The starting design is a 67-residue helical minibinder that lays its third and fourth helices across a face of β-strands and loops on its target, a sugar isomerase from Amycolatopsis orientalis (possibly just one domain of it). Structures and outcomes here are computed rather than measured, with each effect taken from a comparison of predicted interfaces.

Target sequence: MTQAKRVAKPWGEERWLVPEGSPFGFKMIVVRKGNRTSLQYHEEKEEANLVLRGEGRLIFAETPNAPRAAYPLAPGDIVRVVPGQVHRIEATADIVLIEVSTPELDDVIRLEDDTGRKHGRIQQEHHD

Starting binder: GEKLEEFFKKFPFLQNLKDLSPEDQKAIVDFLEQAEKALKNLGFSEDEIESILEKVFISLKEMIKRR

Modelled complex:
């Protein structure tokens, strides 16, 4: 059994709960109160995020060129994202999510990022 | 085997696996076994794990159907 890999983010953290190379991704994600993930989409990755704890909102658009809308998030909600859909989580309290996904874990295009991160894997965040 | 039978007793929602190919069934079962262990290591209760894995299973089926 490998231990969960921790990925530090400027807004919180992820714990990658299955080995890289697995047929599905599985993560626990924490977005700290007052923080938000990048506004982003995926080219191939599909994911579902179950909200376990906390509160905040989802910023969502059907495509990068579509109008953005905000939706409240609460425990029990499931956020499904298919390729091309733009999404961002904003935490009004610490949010804990469980994510299951297809295996393209580096597939991220960031349209906006509070810390200026570029697309894809940010190597400095991957500390074991 | 015996591990698989015990796993199905824990997670009755898996009765719907038979609608998938044998390859997909194996991939899902192997993954859910890993996911259960990971959630236990994080300290989730058996009831929480069952609830989480049921939702995960539904999502996995949808992802497989789209591919």
């Amino acid at each position: 059994m490998t231990q969960a890999k921790r990925v530090a983010k400027p807004w919180g953290e992820e714990r990658w709960l299955v080995p890289e190379g697995s047929p599905f991704g599985f993560k626990m994600i924490v977005v700290r109160k007052g923080n938000r993930t990048s506004l982003q989409y995926h080219e191939e990755k599909e994911e579902a995020n179950l909200v376990l704890r906390g509160e905040g909102r989802l910023i969502f658009a059907e495509t990068p060129n579509a109008p953005r809308a905000a939706y409240p998030l609460a425990p029990g909600d499931i956020v499904r994202v298919v390729p091309g859909q733009v999404h961002r989580i904003e935490a009004t309290a610490d949010i804990v999510l469980i994510e299951v996904s297809t295996p393209e874990l580096d597939d991220v295009i960031r349209l906006e990022d509070d810390t200026g991160r570029k697309h894809g894997r940010i190597q400095q965040e991957h500390h074991d | 085997g015996e591990k698989l039978e015990e796993f199905f007793k824990k997670f009755p929602f898996l009765q719907n696996l038979k609608d998938l190919s044998p390859e997909d069934q194996k991939a899902i079962v192997d993954f859910l076994e890993q996911a259960e262990k990971a959630l236990k290591n994080l300290g989730f209760s058996e009831d929480e794990i069952e609830s989480i894995l049921e939702k995960v299973f539904i999502s996995l089926k949808e992802m497989i159907k789209r591919r």

On helix 3, binder F31 sits among target V18, F24, F26 and V100, with A35, A38, L39 and L42 continuing the nonpolar stripe. On helix 4, binder M63 lies against target E46, E47, V100, S101 and T102, and binder R66 forms a salt bridge with target E46. Each step makes changes to the incumbent, the best design so far. Changes always refer to the binder.

Taken together, E48R and R66K, both on helix 4, appear to strongly disfavor binding in the prediction. R48 gains a hydrogen bond to the backbone of target L52 but brings a positive charge close to target R53. K66 keeps the salt bridge to target E46 while losing the arginine's packing against E46 and V82. Repulsion and lost packing could both contribute.

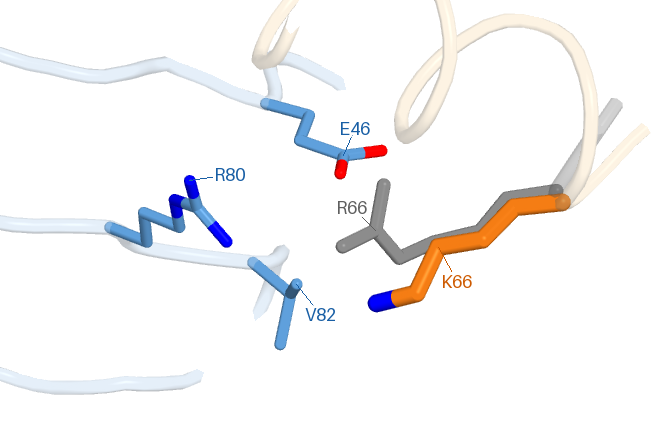
R66K beside target E46, R80 and V82, with the old side chain gray, the new one orange and target residues blue. Each close-up shows one of several predicted models, with close polar atoms joined by dashes; the discussion ignores those that don't recur across predictions.

Swap in Q34M and R66Y and the design ends up a weaker predicted binder. On helix 3, M34 only grazes target V18, P19 and S22, as the glutamine does. Y66 has no lasting contact, so the lost salt bridge to target E46 is the likelier cause.

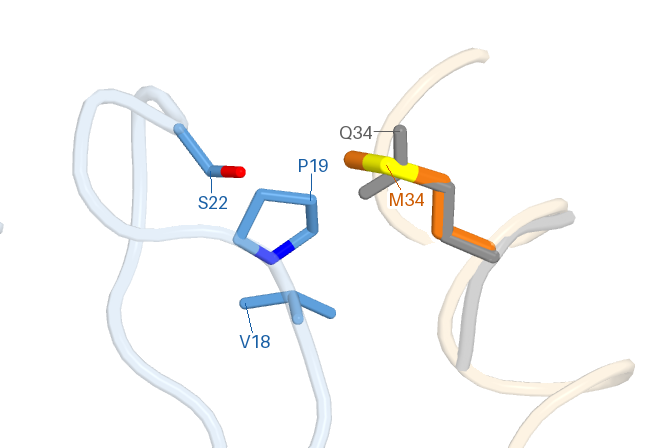
Q34M with target V18, P19 and S22.

The binder bearing S59I and R66Y is predicted to engage the target less tightly than the incumbent does. On helix 4, I59 packs against target A48 and V100, which the serine hardly reaches. However, Y66 again gives up the salt bridge, binder F31 leaves target V100, and binder M63 leaves target T102. The new packing seems not to repay these losses.

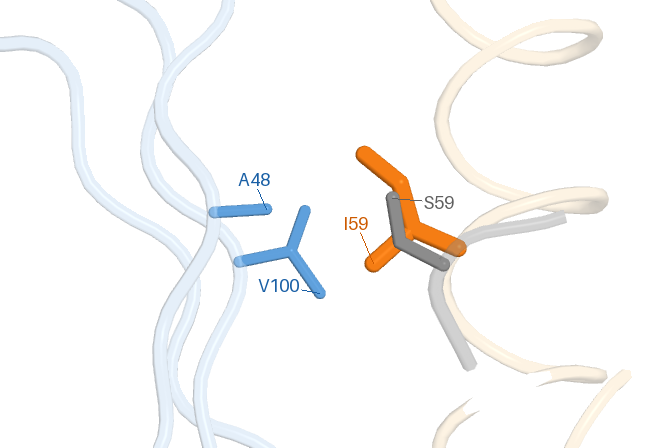
S59I with target A48 and V100.

Annotation for the next step: L39Y with R66K makes the design bind much worse in the model. Where L39 rests on target F26, the larger tyrosine reaches target L50, L52, P75 and G76 and hydrogen-bonds to the V51 backbone. The pose shifts, and binder F31, L42 and F44 each lose packing. K66 keeps its salt bridge but sits near the positive target R80. The tyrosine's contacts may come at the expense of the wider fit.

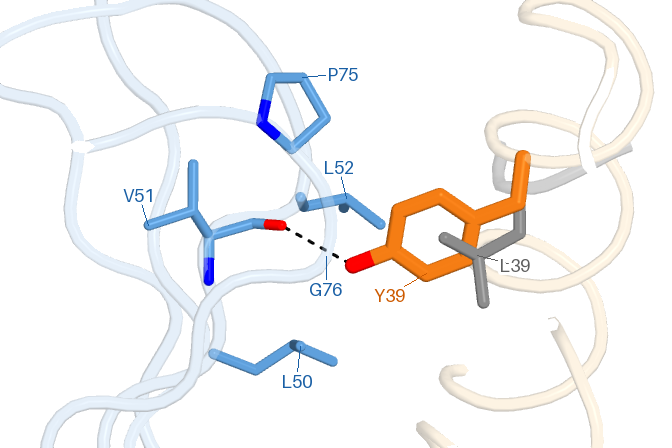
L39Y with target L50, V51, L52, P75 and G76, the old binder laid onto the new pose.

Once E33M and L60V are in the sequence, predicted affinity is higher, and this design becomes the incumbent. Position 33, on helix 3, has no steady target contact either way. On helix 4, V60 keeps the leucine's contact with target F24 and drops the one with V100. A smaller side chain may let the helix settle better, though the contacts do not explain the gain.

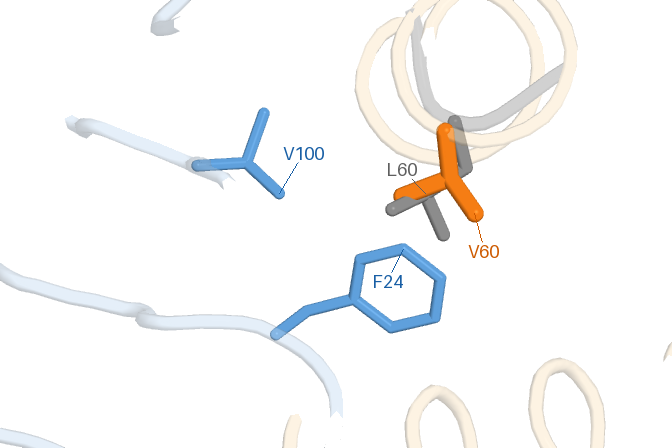
L60V with target F24 and V100.

Taken as a pair, M33K and E62L appear binding-neutral in the prediction, so the incumbent stays. Position 33 still makes no steady contact. On helix 4, L62 gives up the glutamate's salt bridge to target R80, while binder S59 gains a hydrogen bond to that arginine, perhaps compensating.

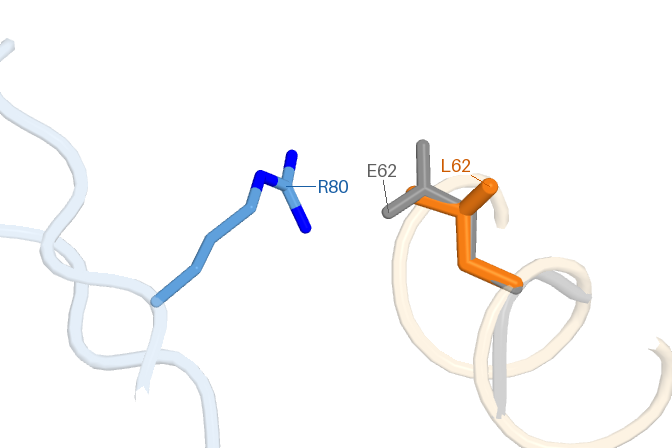
E62L with target R80.

Swap in L39S and R66H and the design ends up a far weaker binder, as modelled. Serine is too short to keep the leucine's packing on target F26. H66 touches and hydrogen-bonds to target E46, but histidine is mostly uncharged and the salt bridge is gone. Both helices lose something, so either change could be responsible.

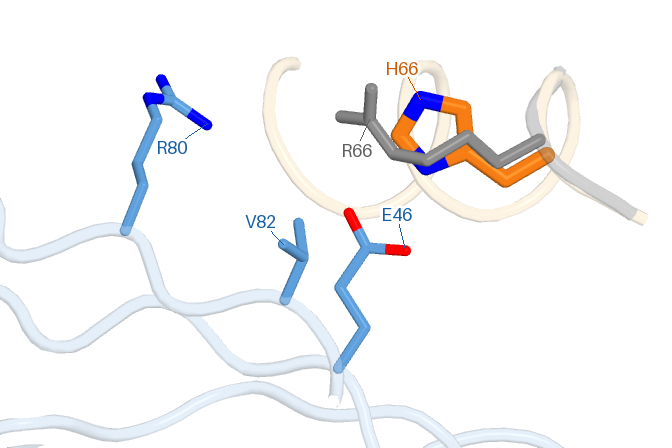
R66H with target E46, R80 and V82.

The binder bearing A38V and M63H is expected to engage the target much less tightly than the incumbent does. The model cannot place it reliably, so its contacts are unknown. In the incumbent, binder A38 lies against target L17, where a branched side chain may not fit. A polar ring may also be a poor substitute for flexible M63 along the target stretch from V100 to T102.

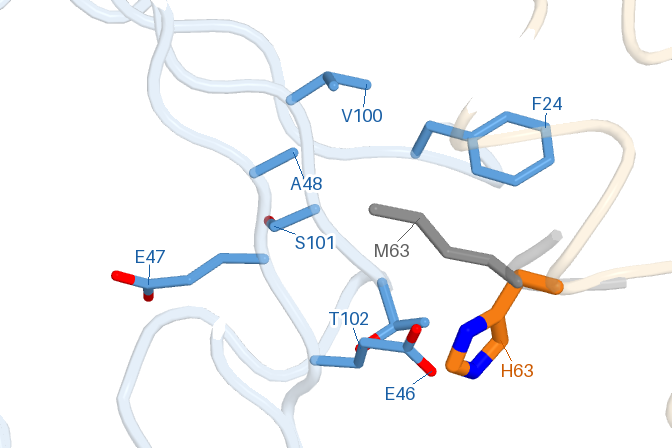
M63H with target F24, E46, E47, A48, V100, S101 and T102, the variant laid onto the earlier design's pose.

Annotation for another pair: L42H with V60S makes no real difference to predicted binding, and neither is kept. Position 42, on helix 3, trades target L17 for M28, and S60 still touches target F24. Binder V56 and M63 pick up target F26 and F24 respectively, and binder R67 hydrogen-bonds to the backbone of target E44. In this combination, polar side chains seem tolerable at 42 and 60.

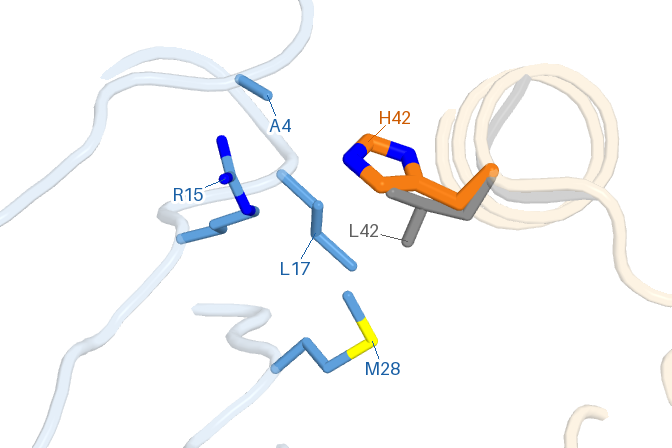
L42H with target A4, R15, L17 and M28.

Once A35M and M63L are in the sequence, computed affinity is much lower. M35 keeps target F26 and extends to V100, while binder F31 loses target V18, possibly through crowding. L63 holds target E46, V100 and S101 but misses E47 and T102, suggesting that a branched chain cannot match the reach of methionine.

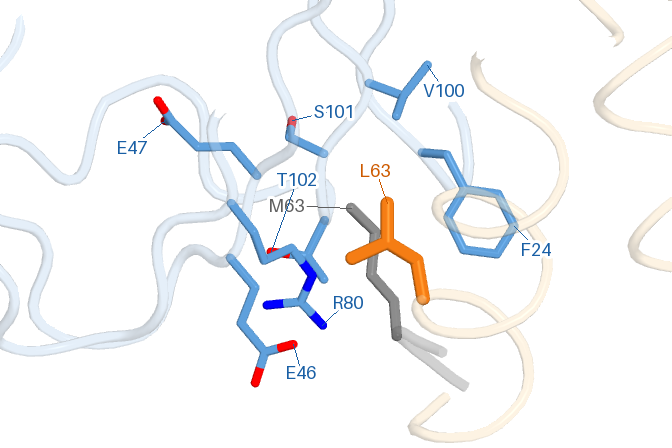
M63L with target F24, E46, E47, R80, V100, S101 and T102.

Taken together, F31I and M63I appear to strongly disfavor predicted binding. I31 keeps target V18 and F24 and adds P23, but lacks the ring's reach to F26 and V100. I63 retains only target S101 and T102. Nearby contacts rearrange, with both gains and losses, but shortening the two most widely connected side chains probably outweighs the gains.

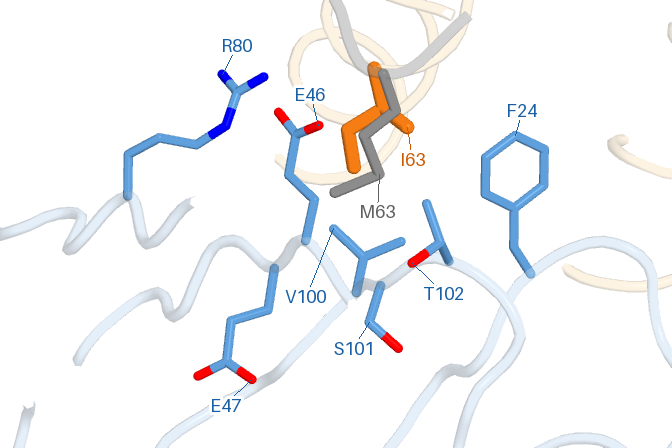
M63I with target F24, E46, E47, R80, V100, S101 and T102.

Swap in A27V and V60F and the design ends up a much weaker predicted binder. On helix 3, V27 packs against target P23, which the alanine only brushes. F60 adds target V100 to its F24 contact. Elsewhere binder I52 gains target I98 and binder K55 loses target I78. These contacts do not account for so large a drop, though crowding at 60 would fit the earlier results with valine and serine.

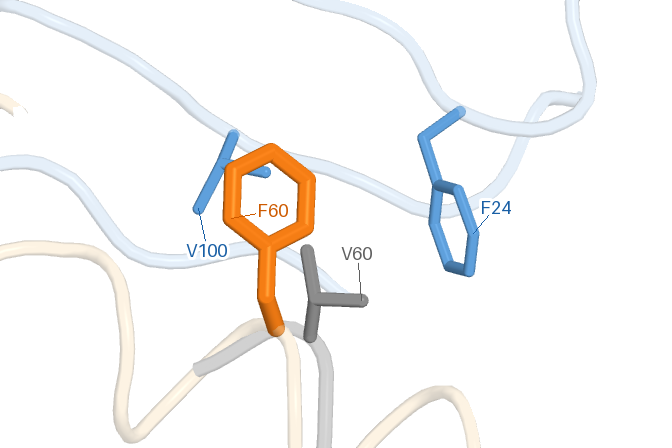
V60F with target F24 and V100.

The binder bearing A27L and I52R is predicted to engage the target far less tightly than the incumbent does, and it has no dependable pose. Binder I52, on helix 4, normally rests on target L52. Arginine would bring charge to that nonpolar patch, next to target R53, which is a plausible cost, although A27L may contribute.

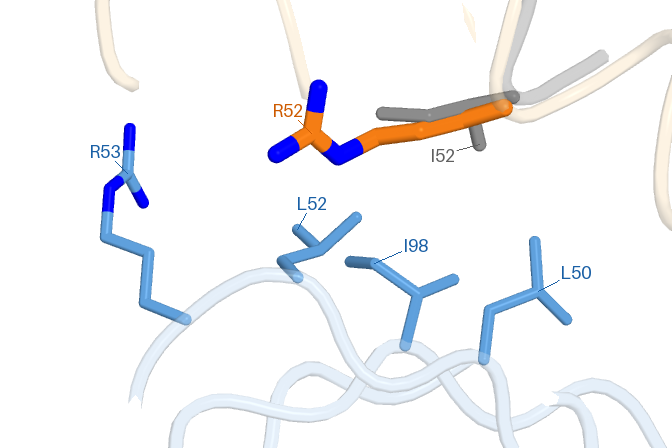
I52R with target L50, L52, R53 and I98, the variant laid onto the earlier design's pose.

Annotation for the following step: K55R with R66E makes the design bind worse in the prediction. On helix 4, R55 packs on target L50 and I78 just as the lysine does. E66 forms a salt bridge with target R80 but puts a negative charge beside target E46. That suggests E46 is the more useful partner for this position.

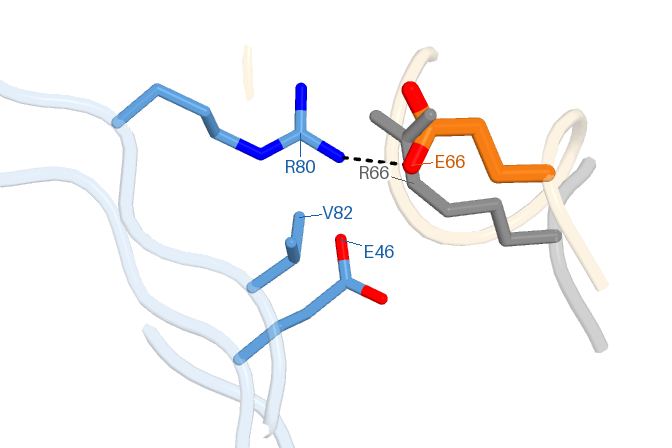
R66E with target E46, R80 and V82.

Once A27K and V56T are in the sequence, expected affinity is higher, and this design takes over as the incumbent. K27 packs against target P23, and on helix 4, T56, similar in shape to valine, keeps target V100. Binder I52 gains target I98, while binder S59 and R67 gain hydrogen bonds to target R80 and the E44 backbone. Valine at 27 also reaches P23 in a design that fares poorly, so that contact alone is unlikely to explain the gain. Helix 4 may simply seat better.

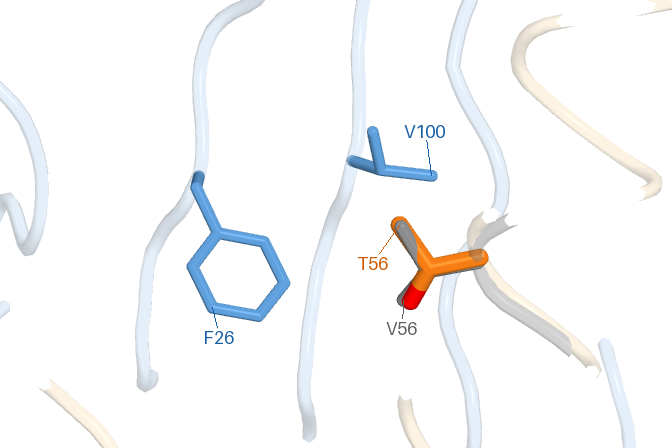
V56T with target F26 and V100.

Taken as a pair, K27F and F31S appear to strongly disfavor binding, and the model finds no trustworthy pose. Serine removes the ring that fills the space among target V18, F24, F26 and V100. A new ring one turn away, at the position facing target P23, presumably cannot replace it.

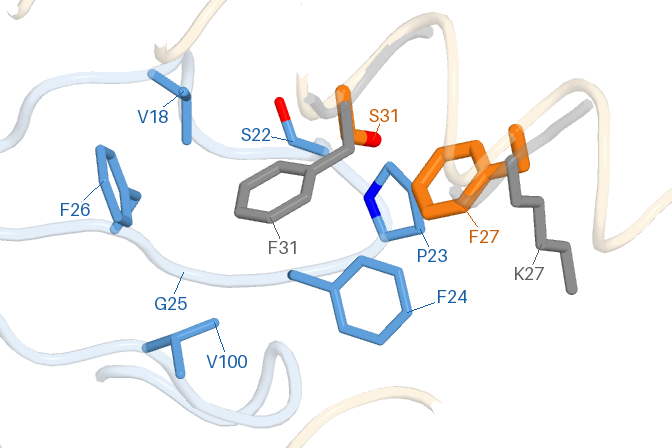
F31S and K27F with target V18, S22, P23, F24, G25, F26 and V100, the variant laid onto the earlier design's pose.

Swap in K37T and A38L and the design ends up a far weaker predicted binder, with its placement uncertain. Binder K37 has no steady target contact, whereas A38 sits against target L17. As with valine at 38, too little room is a reasonable inference, though threonine at 37 could also destabilize helix 3.

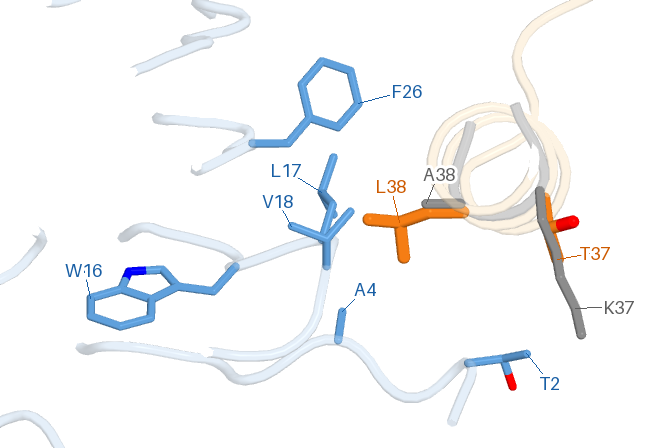
A38L and K37T with target T2, A4, W16, L17, V18 and F26, the variant laid onto the earlier design's pose.

The binder bearing M63R and R67T is predicted to engage the target much less tightly than the incumbent does, again without a reliable pose. In the incumbent, terminal R67 hydrogen-bonds to target T102 and the E44 backbone and forms a salt bridge with E104. Threonine has neither the length nor the charge for this, and arginine at 63 would put a charge where methionine packs closely.

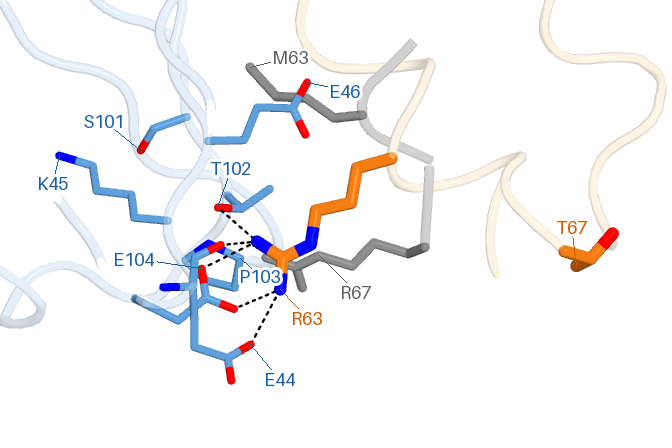
M63R and R67T with target E44, K45, E46, S101, T102, P103 and E104.

The best design overall carries A27K, E33M, V56T and L60V. It is predicted to bind far better than the start, with a confidently modelled interface.

Final binder: GEKLEEFFKKFPFLQNLKDLSPEDQKKIVDFLMQAEKALKNLGFSEDEIESILEKTFISVKEMIKRR

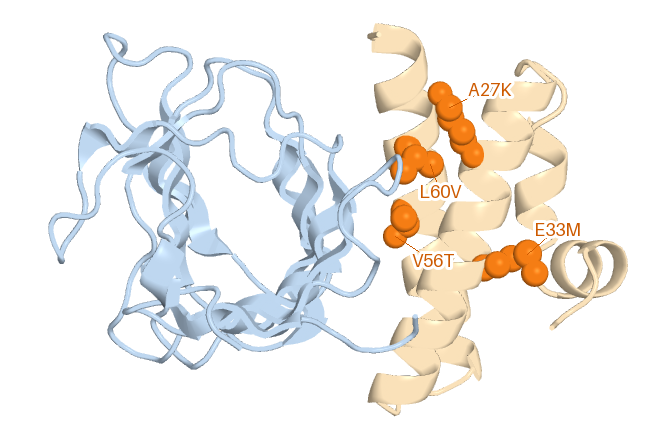
The whole final complex, with the target pale blue, the binder pale orange and side chains that differ from the start as orange spheres.

Because every change is tested in a pair, the lessons for single positions are inferences. The predictions favor a nonpolar core, with binder F31 in the cluster of target V18, F24, F26 and V100, and unbranched M63 reaching from target E46 to T102. Around it they favor alanine at binder 35 and 38, leucine at 39 against target F26, isoleucine at 52 against target L52 and I98, and a modest side chain at 60 against target F24. K27 and T56 do well together, and positions 33, 42 and 62 appear more forgiving.

At the acidic edge, the predictions favor arginine at binder 66 and 67, paired with target E46 and E104. They argue against shrinking F31, replacing M63 or R66, adding bulk at 35, 38, 39 or 60, and bringing positive charge near target R53.